The binder covered one face of a helix on its target, a response regulator from Rhizobium meliloti, together with the neighbouring strand and the start of a second helix. On this surface, exposed leucines and a glycine lay beside a rim of glutamates, with a lysine at the far edge.

Target sequence: MQSITIVLVGDEGLLLLEFEEALTAGGFDVVCFSSGAKAITYLASKGCRAEGVVTDIRLSDPSTNGWAVARIARNTATEMAVVYISGDSAAEWAINGVPNSMMLEKPFAMAEMITAVDQLLNDRSTGPASA

Starting sequence of the 94-residue minibinder: SSPVEAALLRNPDFREARRIPNVEVDVDGDHVVIRFGDDDDEALQASAAILRAIRANPGEMDITISAEPAARSSAEALAEVLRRRFGDRVTLLQ

The predicted pose of the binder on its target:
Amino acid sequence: MQSITIVLVGDEGLLLLEFEEALTAGGFDVVCFSSGAKAITYLASKGCRAEGVVTDIRLSDPSTNGWAVARIARNTATEMAVVYISGDSAAEWAINGVPNSMMLEKPFAMAEMITAVDQLLNDRSTGPASA
Amino acid sequence: SSPVEAALLRNPDFREARRIPNVEVDVDGDHVVIRFGDDDDEALQASAAILRAIRANPGEMDITISAEPAARSSAEALAEVLRRRFGDRVTLLQ
């Protein structure tokens, strides 16, 4: 029985390790990246088994951002669960976010992140995402 | 020789951390020594794996962390998380 793999992308090391700890406690396998470019390479690879991505929208890597990370993830797996993390307003999410994704605005409780991931994974099997 | 050492050395996540380029992780008795080279992404990936391995091991341990300047951010993050369980038994060099 394999755990579900979540890719976690951000540029704040302590916050990433706290997110990783929370997701692992929630029963997930986690792969962390502080580089958007490396995350995209992993997500595009044939060996990628990720079923969800949690990504900051703004990344310190000038070559990419969380919007691009999510689009590559959805090219790899069309039902990829996507949660964006933002310190800014939600306006760009309506324009740039992949369909059937969620956005969490900082600050948020770790339980909110776990709930968002669980809801998106659960929705893959119950149908709203297919509409 | 110690149960902590034996458990960590056979732990899959600990082995994963030891395979990451420019990362040195070792254990001698109850003392875990971690050295990060000059790549913060590698240090972050190793930190996540090390934390998973340590969470699976309930024993007491002393932890020493060092890092090249480029990986200092991940080293500081790892030390802060580990201090929540181990307090002053975590030493971040430099």

All structures and changes in binding described here were computed, and none was measured.

The binder's third helix laid Leu44, Ser47 and Leu51 against target Leu17, while its Arg52 and Arg55 formed salt bridges with target Glu20. Its fourth helix covered target Gly13 and Leu14 and paired Arg84 with target Glu18. Binder Asp39 and Asp41 both paired with target Lys38. Each design introduced one edit into the reference, meaning the best binder up to that point, and was compared with it.

The first design changed binder Ser47, which rested against target Leu17, to Leu. The prediction was a large reduction in binding. The complex could not be modelled with confidence, so no new contacts could be assigned. One possibility was that the space between the helices was too narrow for leucine. Ser47 was retained.

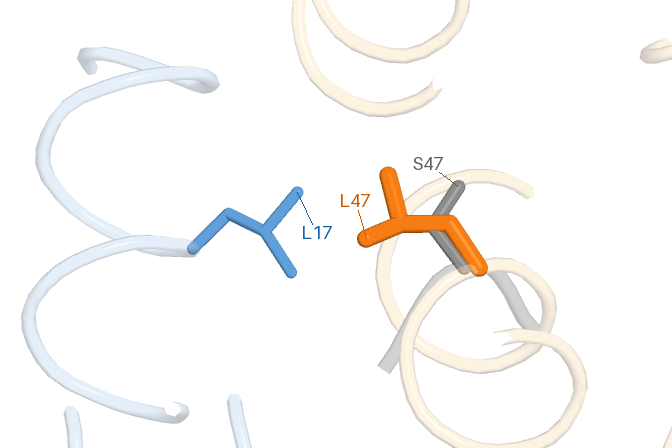
Binder Ser47 to Leu beside target Leu17, with the old side chain in gray, the new one in orange and target residues in blue. Only one of the repeated predictions is pictured each time, with dashes for its possible hydrogen bonds; the text follows the consensus of the predictions, so the two can differ.

The same serine beside target Leu17 was next changed to Asp. Introducing this edit was predicted to lower binding, and it was set aside. Again no reliable placement emerged. Aspartate is larger than serine and charged, and shielding a carboxylate from water next to a leucine would probably be costly.

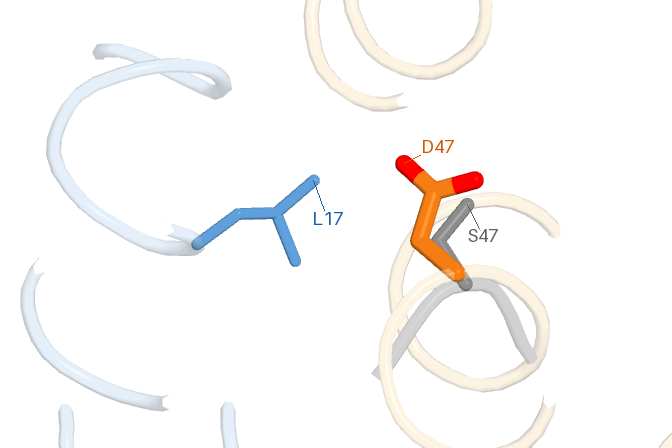
Binder Ser47 to Asp, shown with target Leu17.

On the binder's fourth helix, Val81, which only grazed target Leu14, Leu17 and Glu21, was changed to Tyr. With tyrosine in place, the target was predicted to be engaged better than by the reference. Tyr81 packed against all three residues and Glu18, and formed a hydrogen bond with Glu21. A long aromatic side chain with a polar tip apparently suited this boundary between leucines and glutamates. The design became the reference.

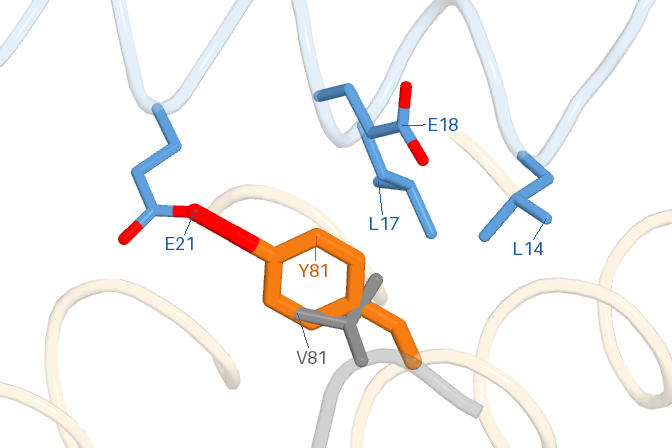
Binder Val81 to Tyr among target Leu14, Leu17, Glu18 and Glu21.

Binder Ala77, which sat against target Gly13 and Leu14, was changed to Val. Under this edit, computed affinity went down, and alanine was kept. There was no dependable model of the new contacts. Because glycine lets a neighbouring helix approach closely, even two extra methyl groups may have been too many.

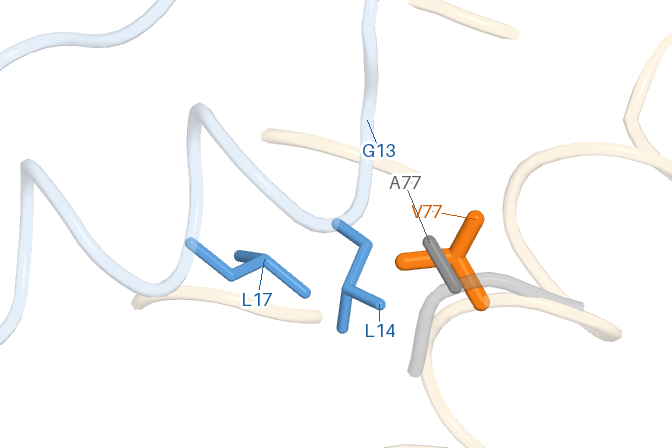
Binder Ala77 to Val opposite target Gly13, Leu14 and Leu17.

Binder Leu44, then touching target Leu16, Leu17, Cys32, Phe33 and Ser34, was changed to Ala. Once so edited, the binder was expected to hold the target much more loosely. Its position on the target was uncertain, but the likely cost was the loss of a hydrophobic side chain spanning the target's helix and strand. Leu44 stayed.

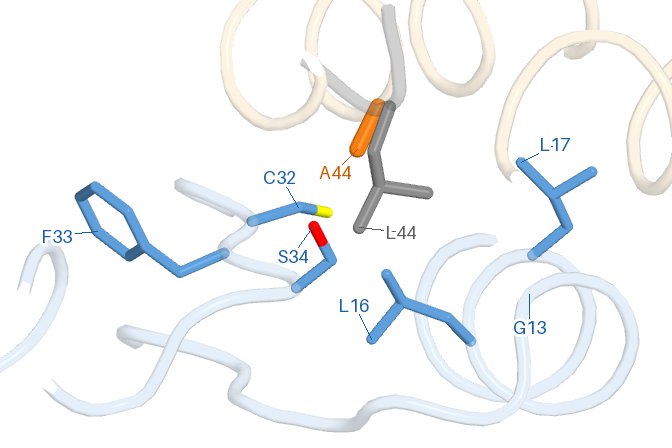
Binder Leu44 to Ala with target Gly13, Leu16, Leu17, Cys32, Phe33 and Ser34.

The next design changed binder Leu51, which lay against target Leu17, to Ala. The prediction was enhanced binding, and the edit was carried forward. Ala51 had no persistent target contact. Elsewhere, binder Arg52 gained packing against target Glu20, while binder Asp41, Leu44 and Tyr81 lost packing against target Ser34, Leu17 and Glu18, respectively. These contacts did not readily explain the gain, although a smaller residue may have relieved crowding.

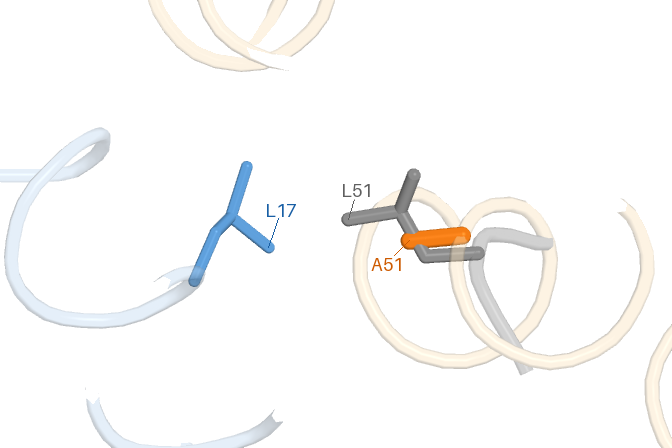
Binder Leu51 to Ala near target Leu17.

Binder Ala77, still against target Gly13 and Leu14, was changed to Arg. Introducing arginine was predicted to lower binding sharply, and the reference stood. Arg77 formed a salt bridge with target Glu12, but the binder shifted. New contacts arose, including a bridge from binder Arg55 to target Glu21, while binder Asp39 lost its bridge to target Lys38 and Asp41 its hydrogen bonds to target Ser34. The long side chain probably could not fit the original arrangement.

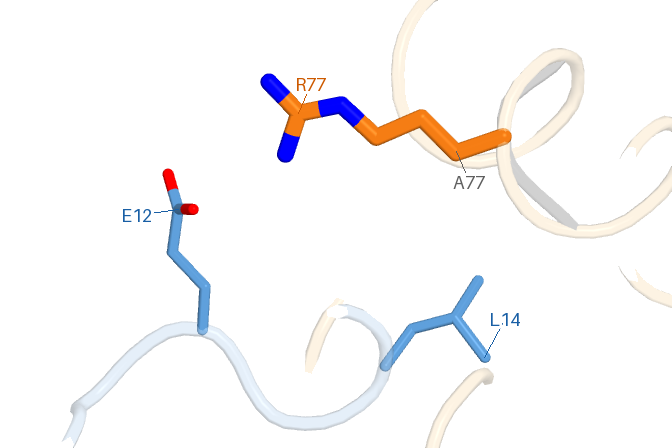
Binder Ala77 to Arg with target Glu12 and Leu14, the previous binder superimposed on the new pose.

Binder Ser74, a fourth-helix residue with no lasting target contact, was changed to Met. With this edit in place, modelled binding was better than that of the reference. Met74 reached target Gly13 and Leu17, and binder Leu44 picked up contact with target Leu16. The flexible, nonpolar chain seemed to fill space that serine had left open. Met74 joined Tyr81 and Ala51 in the reference.

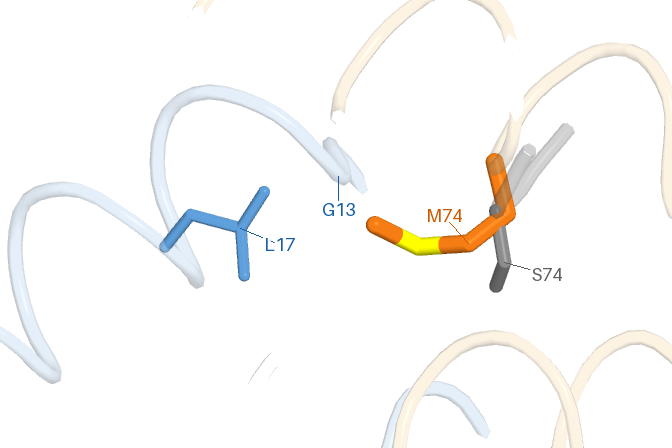
Binder Ser74 to Met beside target Gly13 and Leu17.

Binder Arg55, which formed a salt bridge with target Glu20 and leaned on Glu21, was changed to Leu. Under this edit, predicted affinity fell steeply, so arginine remained. Leu55 made no stable contact with the target, although binder Tyr81 regained packing against target Glu18. Leucine presumably lacked both the reach and the positive charge to engage the acidic rim.

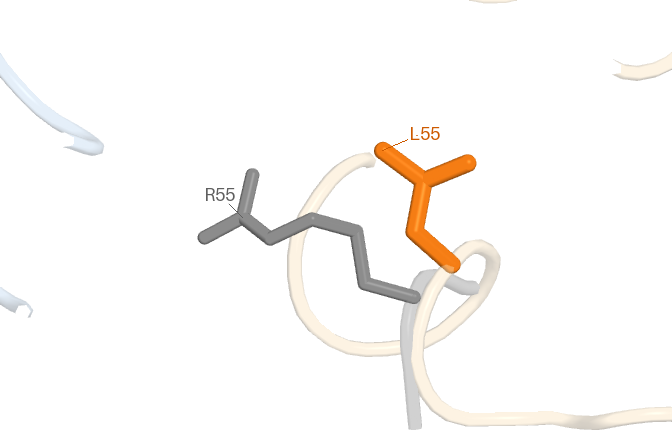
Binder Arg55 to Leu, the previous binder superimposed on the new pose, with no target residue near enough to be drawn.

Binder Ala48, in only marginal contact with target Leu17, Glu20 and Cys32, was changed to His. Once it carried histidine, the binder was predicted to bind about as before, and the edit was not kept. His48 packed against those three residues and Leu16, but binder Leu44 lost contact with target Leu16 and Ser34. The gain at one position may have been cancelled one helical turn away.

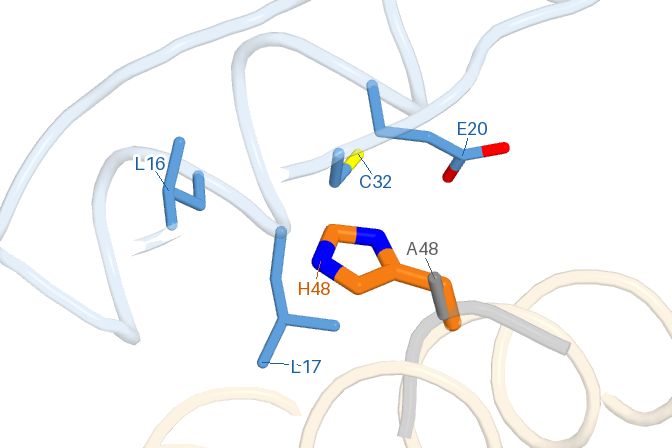
Binder Ala48 to His among target Leu16, Leu17, Glu20 and Cys32.

Binder Ser47 to Leu was examined again, now in a reference where the serine only brushed target Leu17. The calculation indicated greatly reduced binding, and serine was retained. Leu47 packed against target Gly13 and Leu17, but binder Met74 lost both of those contacts and binder Leu78 lost target Leu17. The leucine appeared to compete with the binder's own fourth helix for limited space.

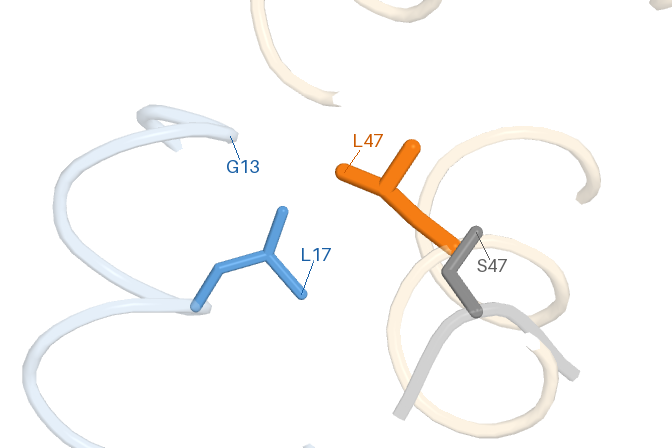
Binder Ser47 to Leu with target Gly13 and Leu17.

Binder Glu80, which lay alongside target Leu14, was changed to Val. Introducing valine was predicted to leave binding essentially intact. Val80 touched the same leucine, suggesting that this contact relied on the carbon portion of the side chain more than on its charge. The reference kept Glu80.

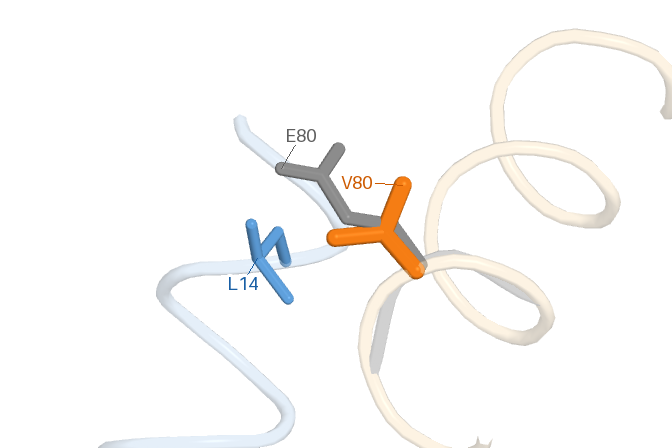
Binder Glu80 to Val next to target Leu14.

Binder Tyr81, then packed against target Leu17 and Glu21 and hydrogen bonded to the latter, was changed to Asn. With asparagine in place, the target was engaged less well in the prediction, and tyrosine stayed. Asn81 still touched target Leu17, as binder Ser47 now did, but both interactions with Glu21 were gone. Asparagine can donate a hydrogen bond but, like the original valine, was probably too short to substitute for the ring.

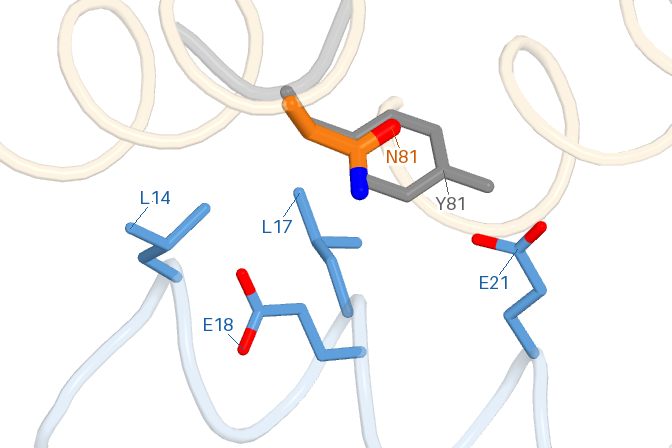
Binder Tyr81 to Asn with target Leu14, Leu17, Glu18 and Glu21.

Binder Leu44, at this stage against target Leu16, Cys32, Phe33 and Ser34, was changed to Phe. Under this edit, modelled affinity declined, and leucine was kept. Phe44 touched the same residues, so the contacts alone did not account for the decline. A flat, rigid ring may have matched the site less closely than a branched aliphatic chain.

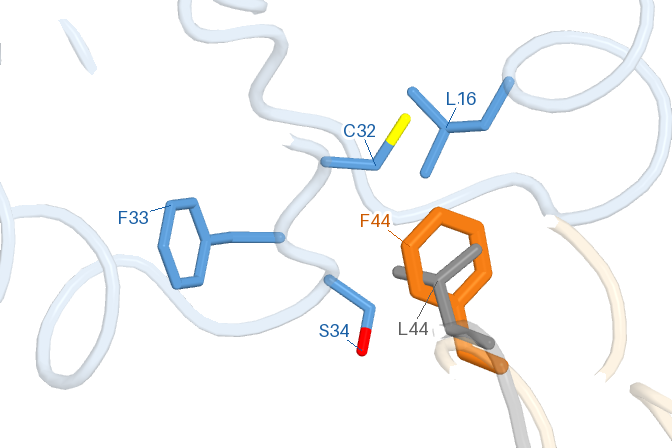
Binder Leu44 to Phe facing target Leu16, Cys32, Phe33 and Ser34.

Binder Ala48, still only skimming target Leu17, Glu20 and Cys32, was changed to Met. Once it carried methionine, the binder was predicted to bind more tightly, and this design became the reference. Met48 packed against target Leu16, Leu17, Glu20 and Cys32. Histidine had reached the same residues without benefit, so the advantage probably came from methionine's greater flexibility and hydrophobicity between the target's helix and strand.

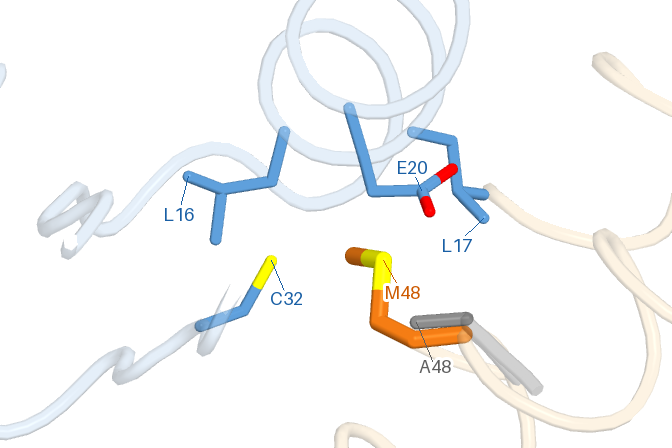
Binder Ala48 to Met with target Leu16, Leu17, Glu20 and Cys32.

Another design changed binder Ala77, seated on target Gly13 and Leu14, to His. The predicted result was a large loss of binding, and alanine remained. His77 had the same partners, which left the cause unresolved. Taken with valine and arginine, however, it suggested that close approach to the glycine required a small side chain.

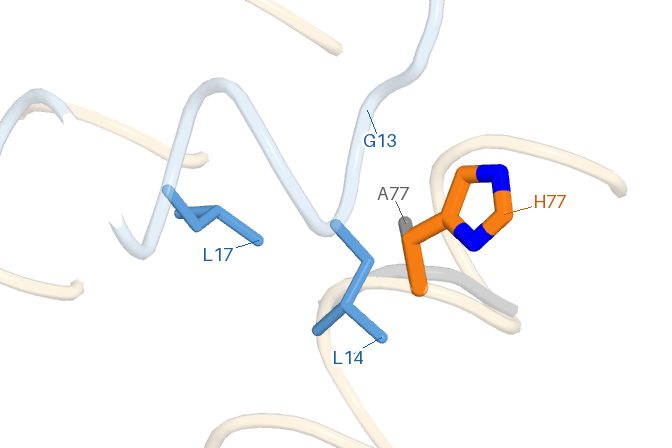
Binder Ala77 to His opposite target Gly13, Leu14 and Leu17.

Binder Leu44, which in the current reference touched target Phe33 and Ser34, was changed to Thr. Introducing threonine was expected to lower binding, and the edit was dropped. Thr44 kept Ser34 but no longer reached Phe33. Since alanine and phenylalanine had also fared worse, the site seemed to favor a nonpolar side chain of leucine's size and shape.

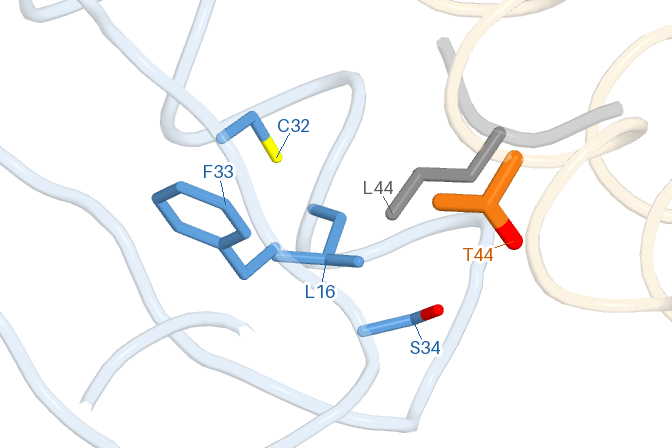
Binder Leu44 to Thr near target Leu16, Cys32, Phe33 and Ser34.

Binder Ala51, which scarcely reached target Leu17, was changed to Val. With valine in place, computed binding was worse than that of the reference, which was retained. Val51 likewise only grazed Leu17, while binder Arg52 lost its packing and salt bridge with target Glu20, and binder Leu78 lost target Leu17. As with the original leucine, bulk here may have kept neighbouring residues from settling onto the target.

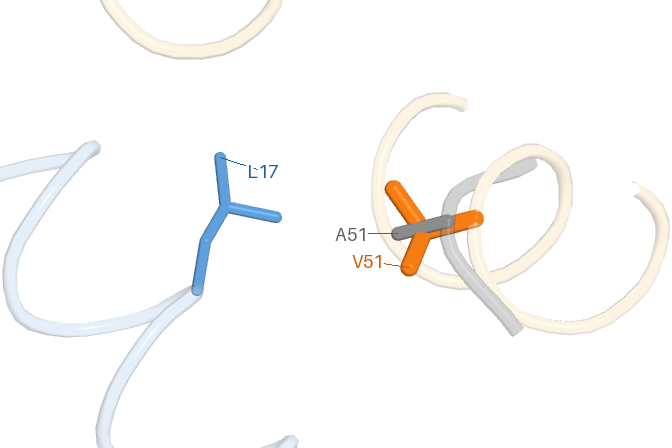
Binder Ala51 to Val, shown with target Leu17.

Binder Arg55, still paired with target Glu20 and resting on Glu21, was changed to Tyr. Under this edit, predicted affinity dropped greatly, and arginine was kept. Tyr55 held no consistent target contact, and renewed packing of binder Tyr81 against target Glu18 did not compensate. The parallel with leucine pointed to the lost salt bridge as the likely cause.

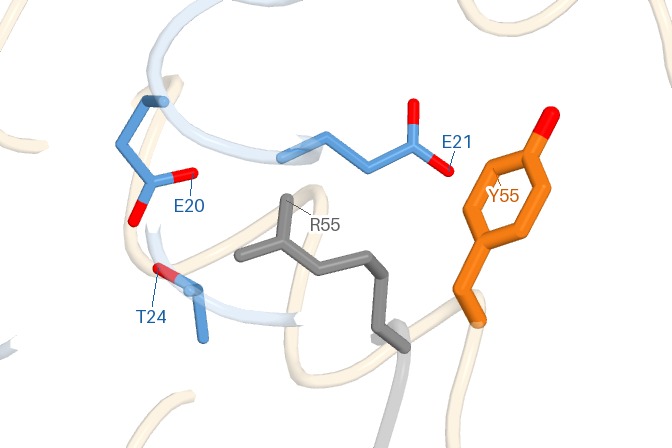
Binder Arg55 to Tyr with target Glu20, Glu21 and Thr24.

The best design overall combined Val81 to Tyr, Leu51 to Ala, Ser74 to Met and Ala48 to Met. It was predicted to bind far better than the starting binder, and its interface was modelled with confidence.

Final sequence: SSPVEAALLRNPDFREARRIPNVEVDVDGDHVVIRFGDDDDEALQASMAIARAIRANPGEMDITISAEPAARSMAEALAEYLRRRFGDRVTLLQ

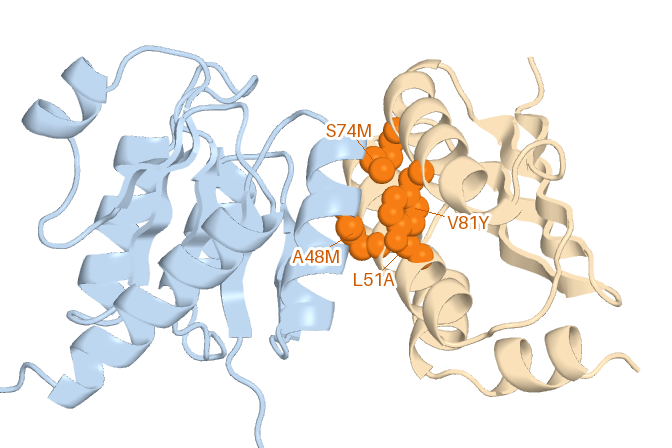
The whole final complex, with the target in pale blue, the binder in pale orange and the side chains that differ from the start as orange spheres.

Taken together, the predictions favored a binder that covered target Leu17 and its surroundings with well-fitted, largely nonpolar side chains. Binder Met48, Met74, Leu78 and Tyr81 converged on that leucine, with the tyrosine hydroxyl extending to target Glu21, while binder Leu44 covered target Phe33 and Ser34. Around this centre they favored complementary charge, most clearly binder Arg55 opposite target Glu20. Binder Arg52, Arg84 and Asp41 also paired with target Glu20, Glu18 and Lys38, respectively, and binder Gln45 hydrogen bonded to the backbone of target Cys32, although these positions, like Leu78, were never edited.

The predictions also favored small residues at binder positions 47, 51 and 77, namely serine at the first and alanine at the other two, whereas position 80 accepted either glutamate or valine. The edits to avoid were those that enlarged these small residues, shortened Tyr81, departed from leucine's shape at position 44 or removed the charge at position 55. Added bulk was favored where it appeared to fill open space on the target without pushing the binder's other side chains aside.